Biochemist: A methionine lies on a strand of this site, with arginines nearby and a loop carrying a glutamate. What protein is this?

Structural biologist: A regulatory protein from Streptomyces, possibly just one domain of it, paired with a helical minibinder of 94 residues. Every structure and effect here is a computational prediction, and none is confirmed by experiment.

Biochemist: The target sequence is: MQGIPVDPTRLGRFMVVAPPTPRVTPEGEQRRDRDGRPQWVVAVAVRRPERRAEMVEIVVPGDPGAGLSEGMPVHLDDLECTFWAVGDRSGLSWRASAVTAVSASAAAGSSGGGRKSVASGGER

The starting binder, our first baseline, is: QSLKERLKNLLKEAGFSEEVAKSVASVAVSAKNIGFTAEQFKDAMDILLDLYELTKKQEKKIFDILKDFFSKNPAFKKFRKISFEEYEKFKKKQ

Modelled complex:
Amino acid sequence: MQGIPVDPTRLGRFMVVAPPTPRVTPEGEQRRDRDGRPQWVVAVAVRRPERRAEMVEIVVPGDPGAGLSEGMPVHLDDLECTFWAVGDRSGLSWRASAVTAVSASAAAGSSGGGRKSVASGGER
Amino acid sequence: QSLKERLKNLLKEAGFSEEVAKSVASVAVSAKNIGFTAEQFKDAMDILLDLYELTKKQEKKIFDILKDFFSKNPAFKKFRKISFEEYEKFKKKQ
Repeated sequence: MQGIPVDPTRLGRFMVVAPPTPRVTPEGEQRRDRDGRPQWVVAVAVRRPERRAEMVEIVVPGDPGAGLSEGMPVHLDDLECTFWAVGDRSGLSWRASAVTAVSASAAAGSSGGGRKSVASGGER
Repeated sequence: QSLKERLKNLLKEAGFSEEVAKSVASVAVSAKNIGFTAEQFKDAMDILLDLYELTKKQEKKIFDILKDFFSKNPAFKKFRKISFEEYEKFKKKQ
């Protein structure tokens, strides 16, 4: 089943819990996606308004960079969720095209005033 | 010994698990280094406390440890003056 697109602004706020780490095999080799890009994992907590915080691991292509320190709120681009089931185990796997720090994501409409955007992060 | 390692050890001595102590210490030191406001720090801590299902007493214990730790280190002056009551006010906002 292909990944289901998810609107991250409807899920709540995301906070880094651990710095990005390479996604590795048990042998220690970094996994790659279909395009040969190295996969990384960012552990984030999501806090929904009426729900308990949950930890999720987001797989991203390429090194997301050193700006993702623990406690940093982040934006997730092109967030997708895939249901998986193997035997009696099941769960959700998450991937995004990018994970960026909120302060580093000024291009998302907070730069200079943000008046031209209807993004939900501010009024409008 | 890094500031994170020292703070983690203080939290473990207070009875918190390795995982909780590590996460709290890491977020607290990162928040100071990034320059979080009191509201941003409260938001980050509120998420961690919720994630690990910590009680109100445990939360206050963590806050007192952090406040004491930062008051002893001049580099972290922005956390020294916030009271637990002011910290509590920010928890209600989300």

How do they meet?

Structural biologist: Binder helix 3 lies across the target's M15, R47 and residues 52 to 55. Helices 1 and 2 and a binder loop meet the target loop from E70 to M72.

Biochemist: What happens when the binder takes K4R, V27I and L51Q?

Structural biologist: A large predicted loss. In the baseline, K4 forms a salt bridge with target E70, V27 rests against E70 and G71, and L51 covers A53, E54 and M55. The mutant has no reliable placement. A polar glutamine may suit that largely nonpolar patch poorly, but the swaps can't be separated.

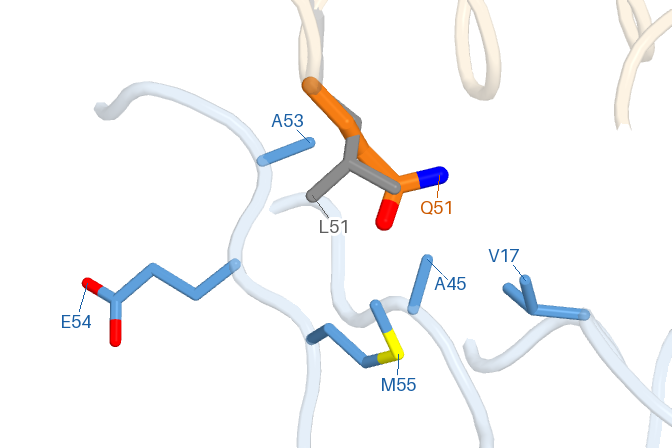
Binder swap L51Q near target V17, A45, A53, E54 and M55, with the old side chain gray, the new one orange and target residues blue. In every panel, a dashed line is a polar contact in that particular model; the discussion ignores those that don't recur across predictions.

Biochemist: And K4R with L48F and L51F?

Structural biologist: That is expected to hurt badly, and the binding position is uncertain. Both leucines are on helix 3, with L48 touching target M15. Phenylalanines keep the hydrophobic character but may be too bulky here, though K4R could also contribute.

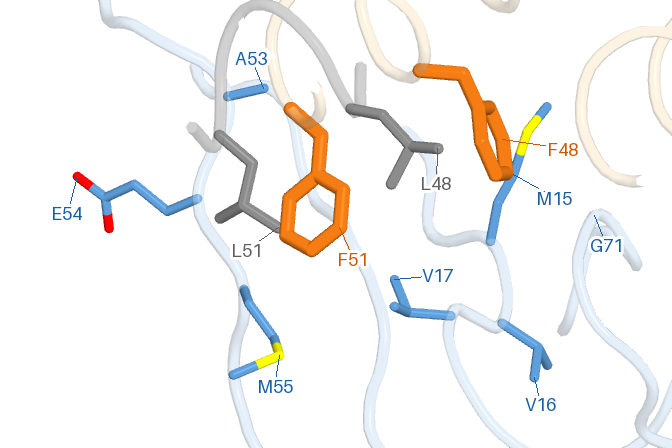
Binder swaps L51F and L48F near target M15, V17, A53 and M55.

Biochemist: What about S30K, I34L and L51V?

Structural biologist: A predicted loss, with no dependable pose. On helix 2, the original S30 grazes target S69 and E70, while I34 leans on M72. Lysine might crowd that loop, or valine might fall short of the patch L51 covers.

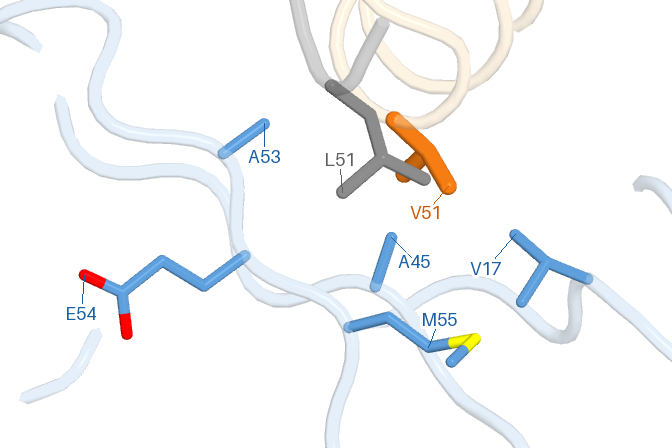
Binder swap L51V near target V17, A45, A53, E54 and M55.

Biochemist: How do K4Y, I34F and L51K fare?

Structural biologist: The predicted loss is large, and the complex is too uncertain to read. Tyrosine cannot replace K4's salt bridge to target E70, phenylalanine adds bulk where I34 meets M72, and lysine brings charge to L51's nonpolar contact. Any could matter.

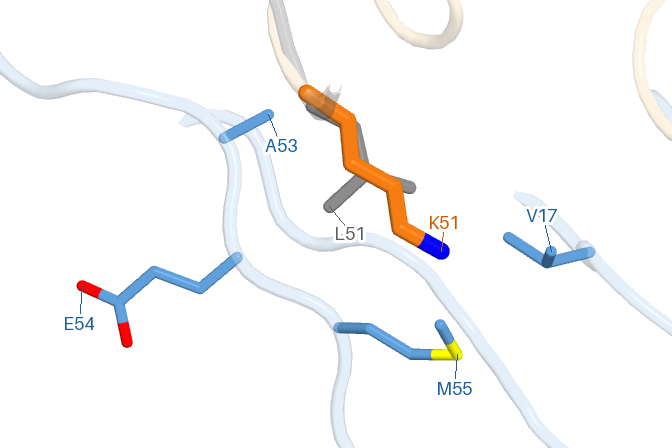
Binder swap L51K near target V17, A53, E54 and M55.

Biochemist: Take F36Y, D46E and L48E.

Structural biologist: They are expected to hurt severely. In the baseline, binder loop residue F36 touches target G71, D46 pairs with R47, and L48 meets M15. Putting glutamate against methionine is a plausible cost, but without a trustworthy pose that remains a guess.

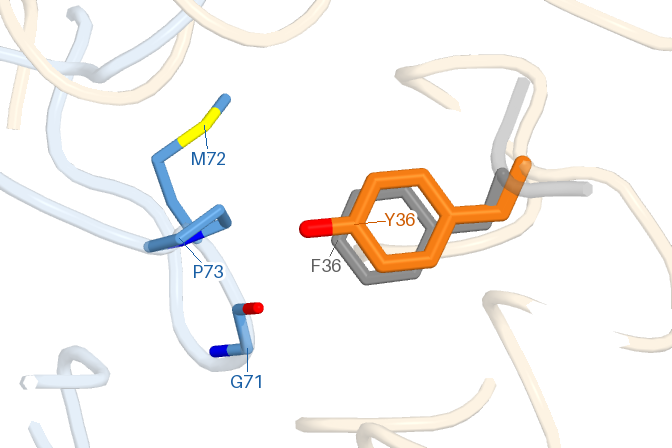
Binder swap F36Y beside target G71, M72 and P73.

Biochemist: What do S30T, I47M and P74E do?

Structural biologist: They give a predicted gain and become the baseline. The binder shifts, and its M47 extends beyond isoleucine's partners, target M15 and R47, to R13, A45 and V46. T30 turns serine's glancing touch into packing against S69, E70 and M72, with a hydrogen bond to the E70 backbone. Binder loop position 74 has no lasting contact either way. Flexible methionine and threonine's extra methyl probably improve the fit, though neither is isolated.

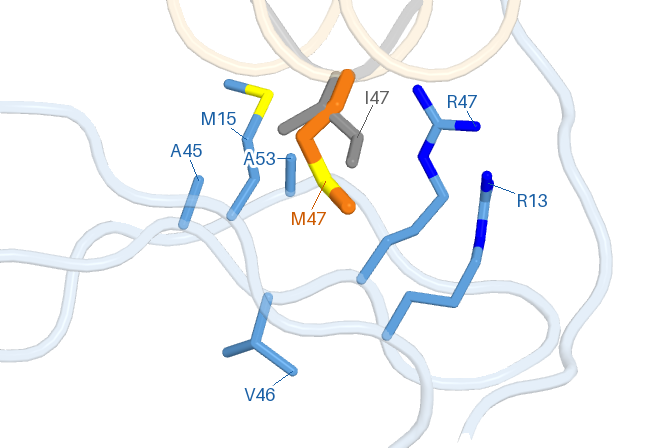
Binder swap I47M among target R13, M15, A45, V46 and R47.

Biochemist: From there, S26N, M47L and Q94Y?

Structural biologist: The prediction is a loss. N26 on helix 2 adds a hydrogen bond to target E70, which serine only packed against, and the terminal residue stays clear of the target. The pose moves, and L47 lacks methionine's contact with R13, so shorter reach may outweigh the new bond.

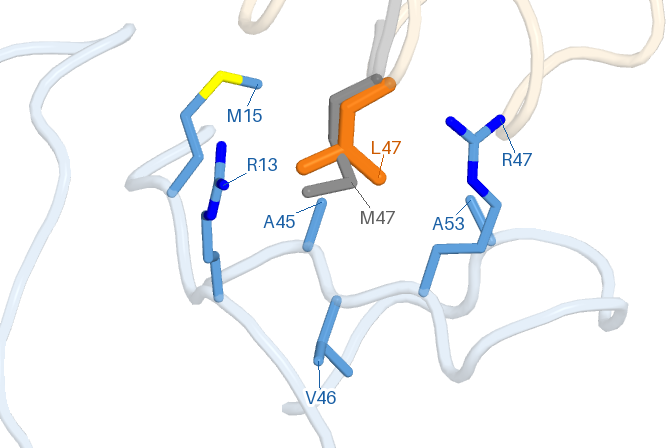
Binder swap M47L near target R13, M15, A45, V46 and R47.

Biochemist: And M47Y alone?

Structural biologist: It is expected to hurt. Tyrosine keeps target R13 and trades V46 for F14, but the binder shifts and its T30 loses the hydrogen bond to the E70 backbone. Reach is apparently not enough, since a rigid ring may disturb the fit elsewhere.

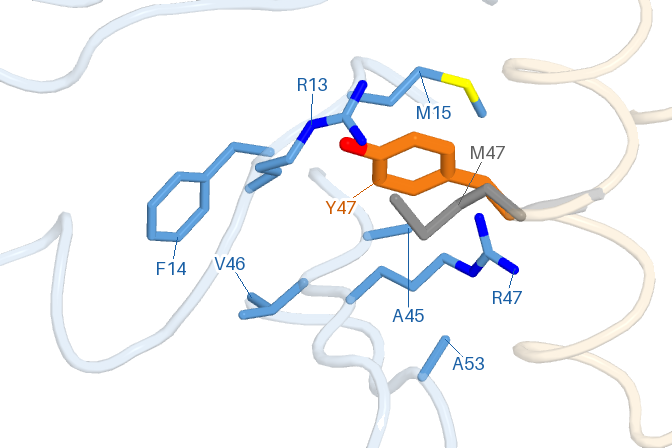
Binder swap M47Y near target R13, F14, M15, A45 and R47.

Biochemist: How about D46V, D50L and F90Y?

Structural biologist: A large predicted loss, with no credible placement. Binder D46 and F90 have no stable contacts in this baseline. D50 on helix 3 forms salt bridges with target R47 and R52 and hydrogen bonds to the A53 backbone. Leucine removes those side-chain interactions and adds nonpolar bulk, but I can't assign the loss to either change, or to that swap alone.

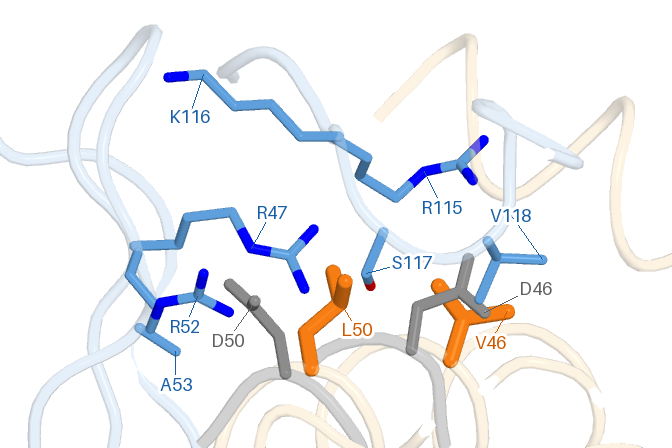
Binder swaps D50L and D46V near target R47, R52 and A53.

Biochemist: What comes of D46T, M47G and E59K?

Structural biologist: A predicted loss, in a different pose. T46 stays out of contact, G47 merely brushes target E57, and K59 on helix 4, previously away from the target, approaches the like-charged R89. Glycine gives up all of methionine's packing and tends to loosen helices, making it the likeliest cause.

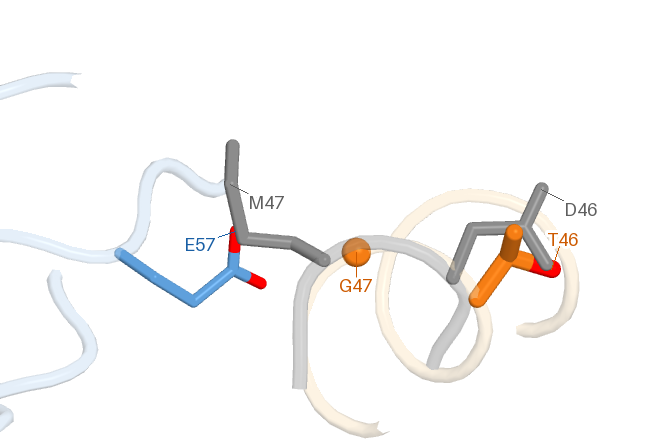
Binder swaps M47G and D46T, with target E57.

Biochemist: What does Q40I do by itself?

Structural biologist: It is expected to hurt, although neither residue at this helix 3 position holds a contact. The pose shifts: binder S23 bonds to target E70 and D46 pairs with R47, while M47, D50 and E53 each lose some packing. The contacts don't clearly explain the result.

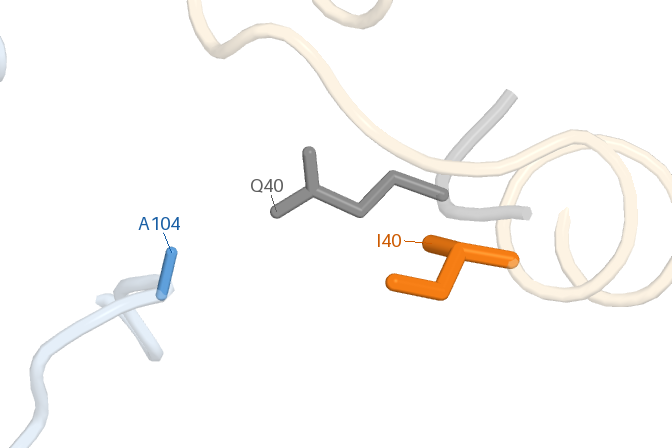
Binder swap Q40I, with target A104.

Biochemist: And Q40I together with A44F and Q94L?

Structural biologist: Essentially no predicted change, so the baseline stays. Where A44 skimmed target M15 and G71, F44 packs against R13, M15 and P73. I40 now reaches R13 and A107, and L94 reaches P49. But the binder moves, and V27 and T30 lose their packing on E70, perhaps cancelling the benefit.

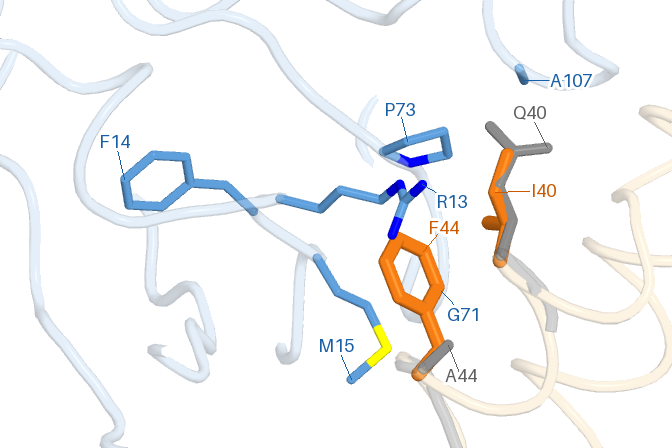
Binder swaps A44F and Q40I near target R13, M15, P73 and A107.

Biochemist: What about L51Y alone?

Structural biologist: A loss is predicted. Leucine touches target A53, E54 and M55, whereas tyrosine keeps only M55 in a shifted pose. The patch seems to want leucine's size and shape, which would fit the earlier mutants at this position.

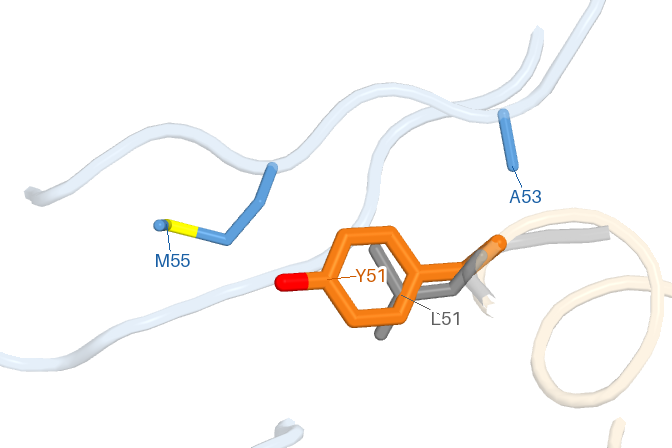
Binder swap L51Y near target A53 and M55.

Biochemist: And D50A alone?

Structural biologist: A large predicted gain, making this the baseline. Alanine gives up the salt bridges to target R47 and R52, but still packs against R47 and A53, and its backbone hydrogen bonds to that of A53. As the pose adjusts, binder D46 pairs with R47, M47 trades V46 for F14, and L51 gains A45. A small, helix-friendly residue may let helix 3 settle better, which leucine might not allow.

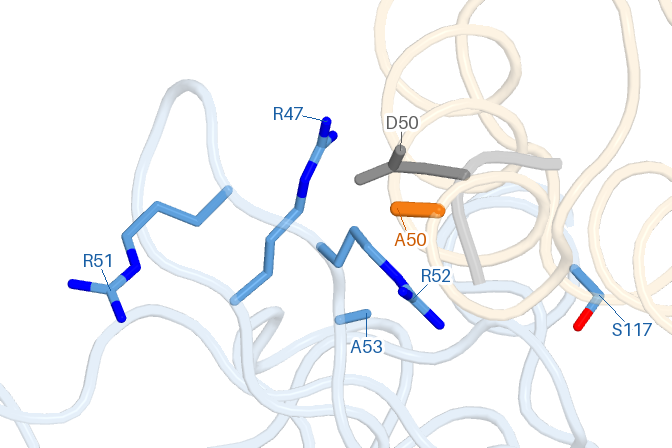
Binder swap D50A near target R47, R52 and A53.

Biochemist: What follows from V27R, T30Y and L51Y?

Structural biologist: They are expected to hurt greatly, and the pose is unreliable. V27 and T30 fit against the target's E70 loop, where much larger residues may lack room, and tyrosine cannot be assumed to keep threonine's hydrogen bond. L51Y is also unfavorable alone on the previous baseline.

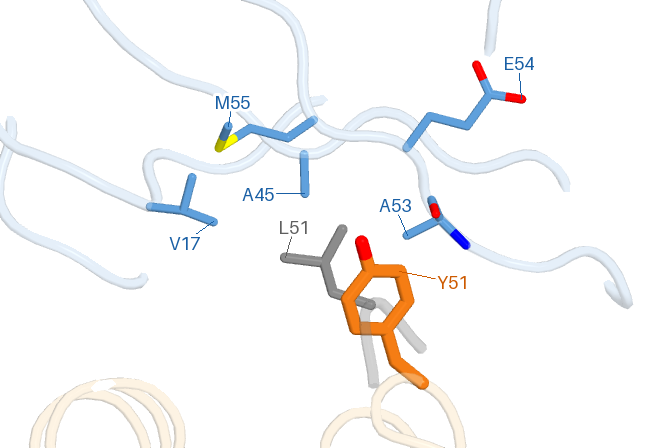
Binder swap L51Y near target V17, A45, A53, E54 and M55.

Biochemist: How do S23R, S26G and F36Y turn out?

Structural biologist: They are expected to help, and are carried forward. Unlike serine, R23 on helix 2 engages the target, lying against V17 and A18 and forming a salt bridge with E70. G26 only grazes E70, perhaps leaving room. Y36 loses phenylalanine's M72 contact but adds a hydrogen bond to the G71 backbone. Binder K4 also regains its bridge to E70. The swaps share the credit.

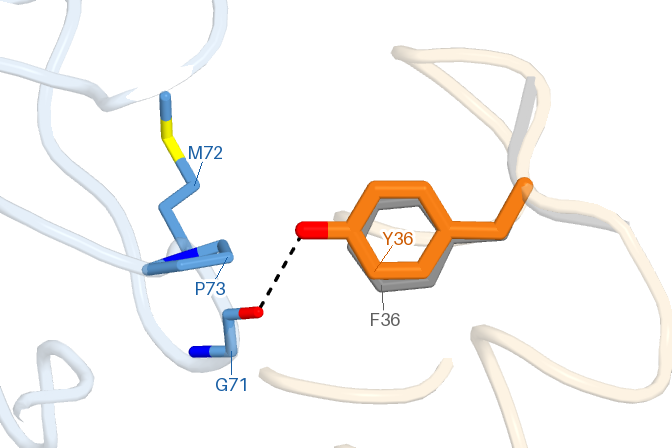
Binder swap F36Y beside target G71, M72 and P73.

Biochemist: What about A75E?

Structural biologist: The prediction hardly moves, so the baseline stands. This binder loop position has no persistent target contact with either residue, leaving the new charge without a partner.

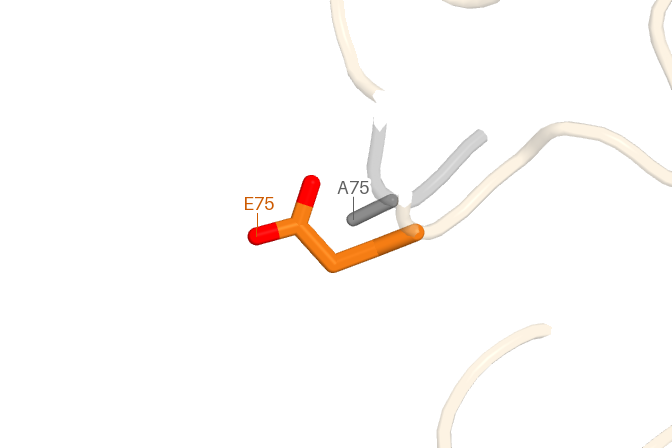
Binder swap A75E, with no target residue near enough to draw.

Biochemist: And V27I, I34V and A50K?

Structural biologist: Their predicted effect is about neutral, and they aren't kept. I27 adds target G71 to valine's E70 contact, while the shorter V34 loses M72, which T30 picks up. K50 loses A53 and sits near the like-charged R47, and binder D46 loses its salt bridge there. Gains and losses may balance, so position 50 can tolerate a long, flexible residue in this company.

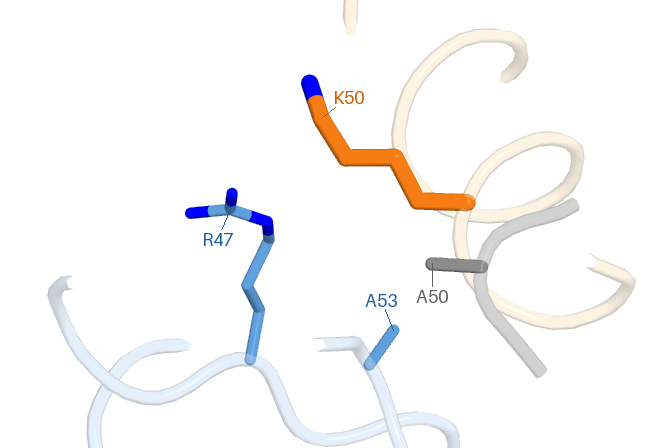
Binder swap A50K near target R47 and A53.

Biochemist: Which design comes out best overall?

Structural biologist: The one carrying S23R, S26G, S30T, F36Y, I47M, D50A and P74E, with a confidently modelled interface and a large predicted gain over the start: QSLKERLKNLLKEAGFSEEVAKRVAGVAVTAKNIGYTAEQFKDAMDMLLALYELTKKQEKKIFDILKDFFSKNEAFKKFRKISFEEYEKFKKKQ

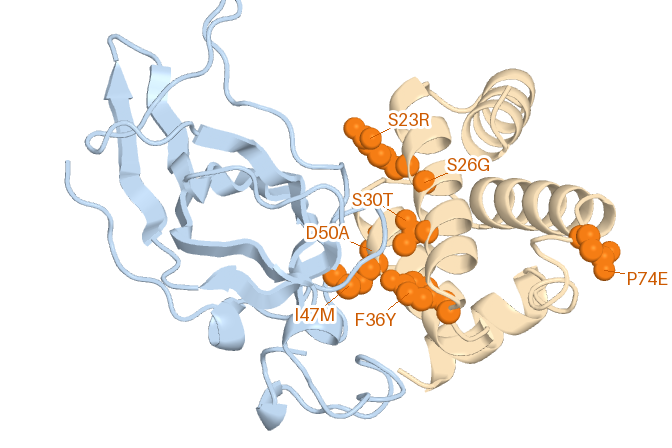
The final complex, with the target pale blue, the binder pale orange and side chains that differ from the start as orange spheres.

Biochemist: So what does this target want from a binder?

Structural biologist: The predictions favor flexible, nonpolar packing from helix 3: binder M47 over the target strands around M15, L48 against V17, and L51 against V17, A45 and A53 to M55. They favor a small alanine at 50, with binder D43 and D46 pairing with target R13 and R47.

Around target E70, they favor positive K4 and R23, compact residues at 27 and 30, and hydrogen bonds from T30 and Y36 to the target loop's backbone, with I34 against M72. Much of that support comes from combined swaps.

They disfavor tyrosine at 47 or 51, and probably glycine at 47 or polar residues at 48 and 51. Extra contacts are no guarantee either, since even a salt bridge can be worth giving up for a better predicted fit.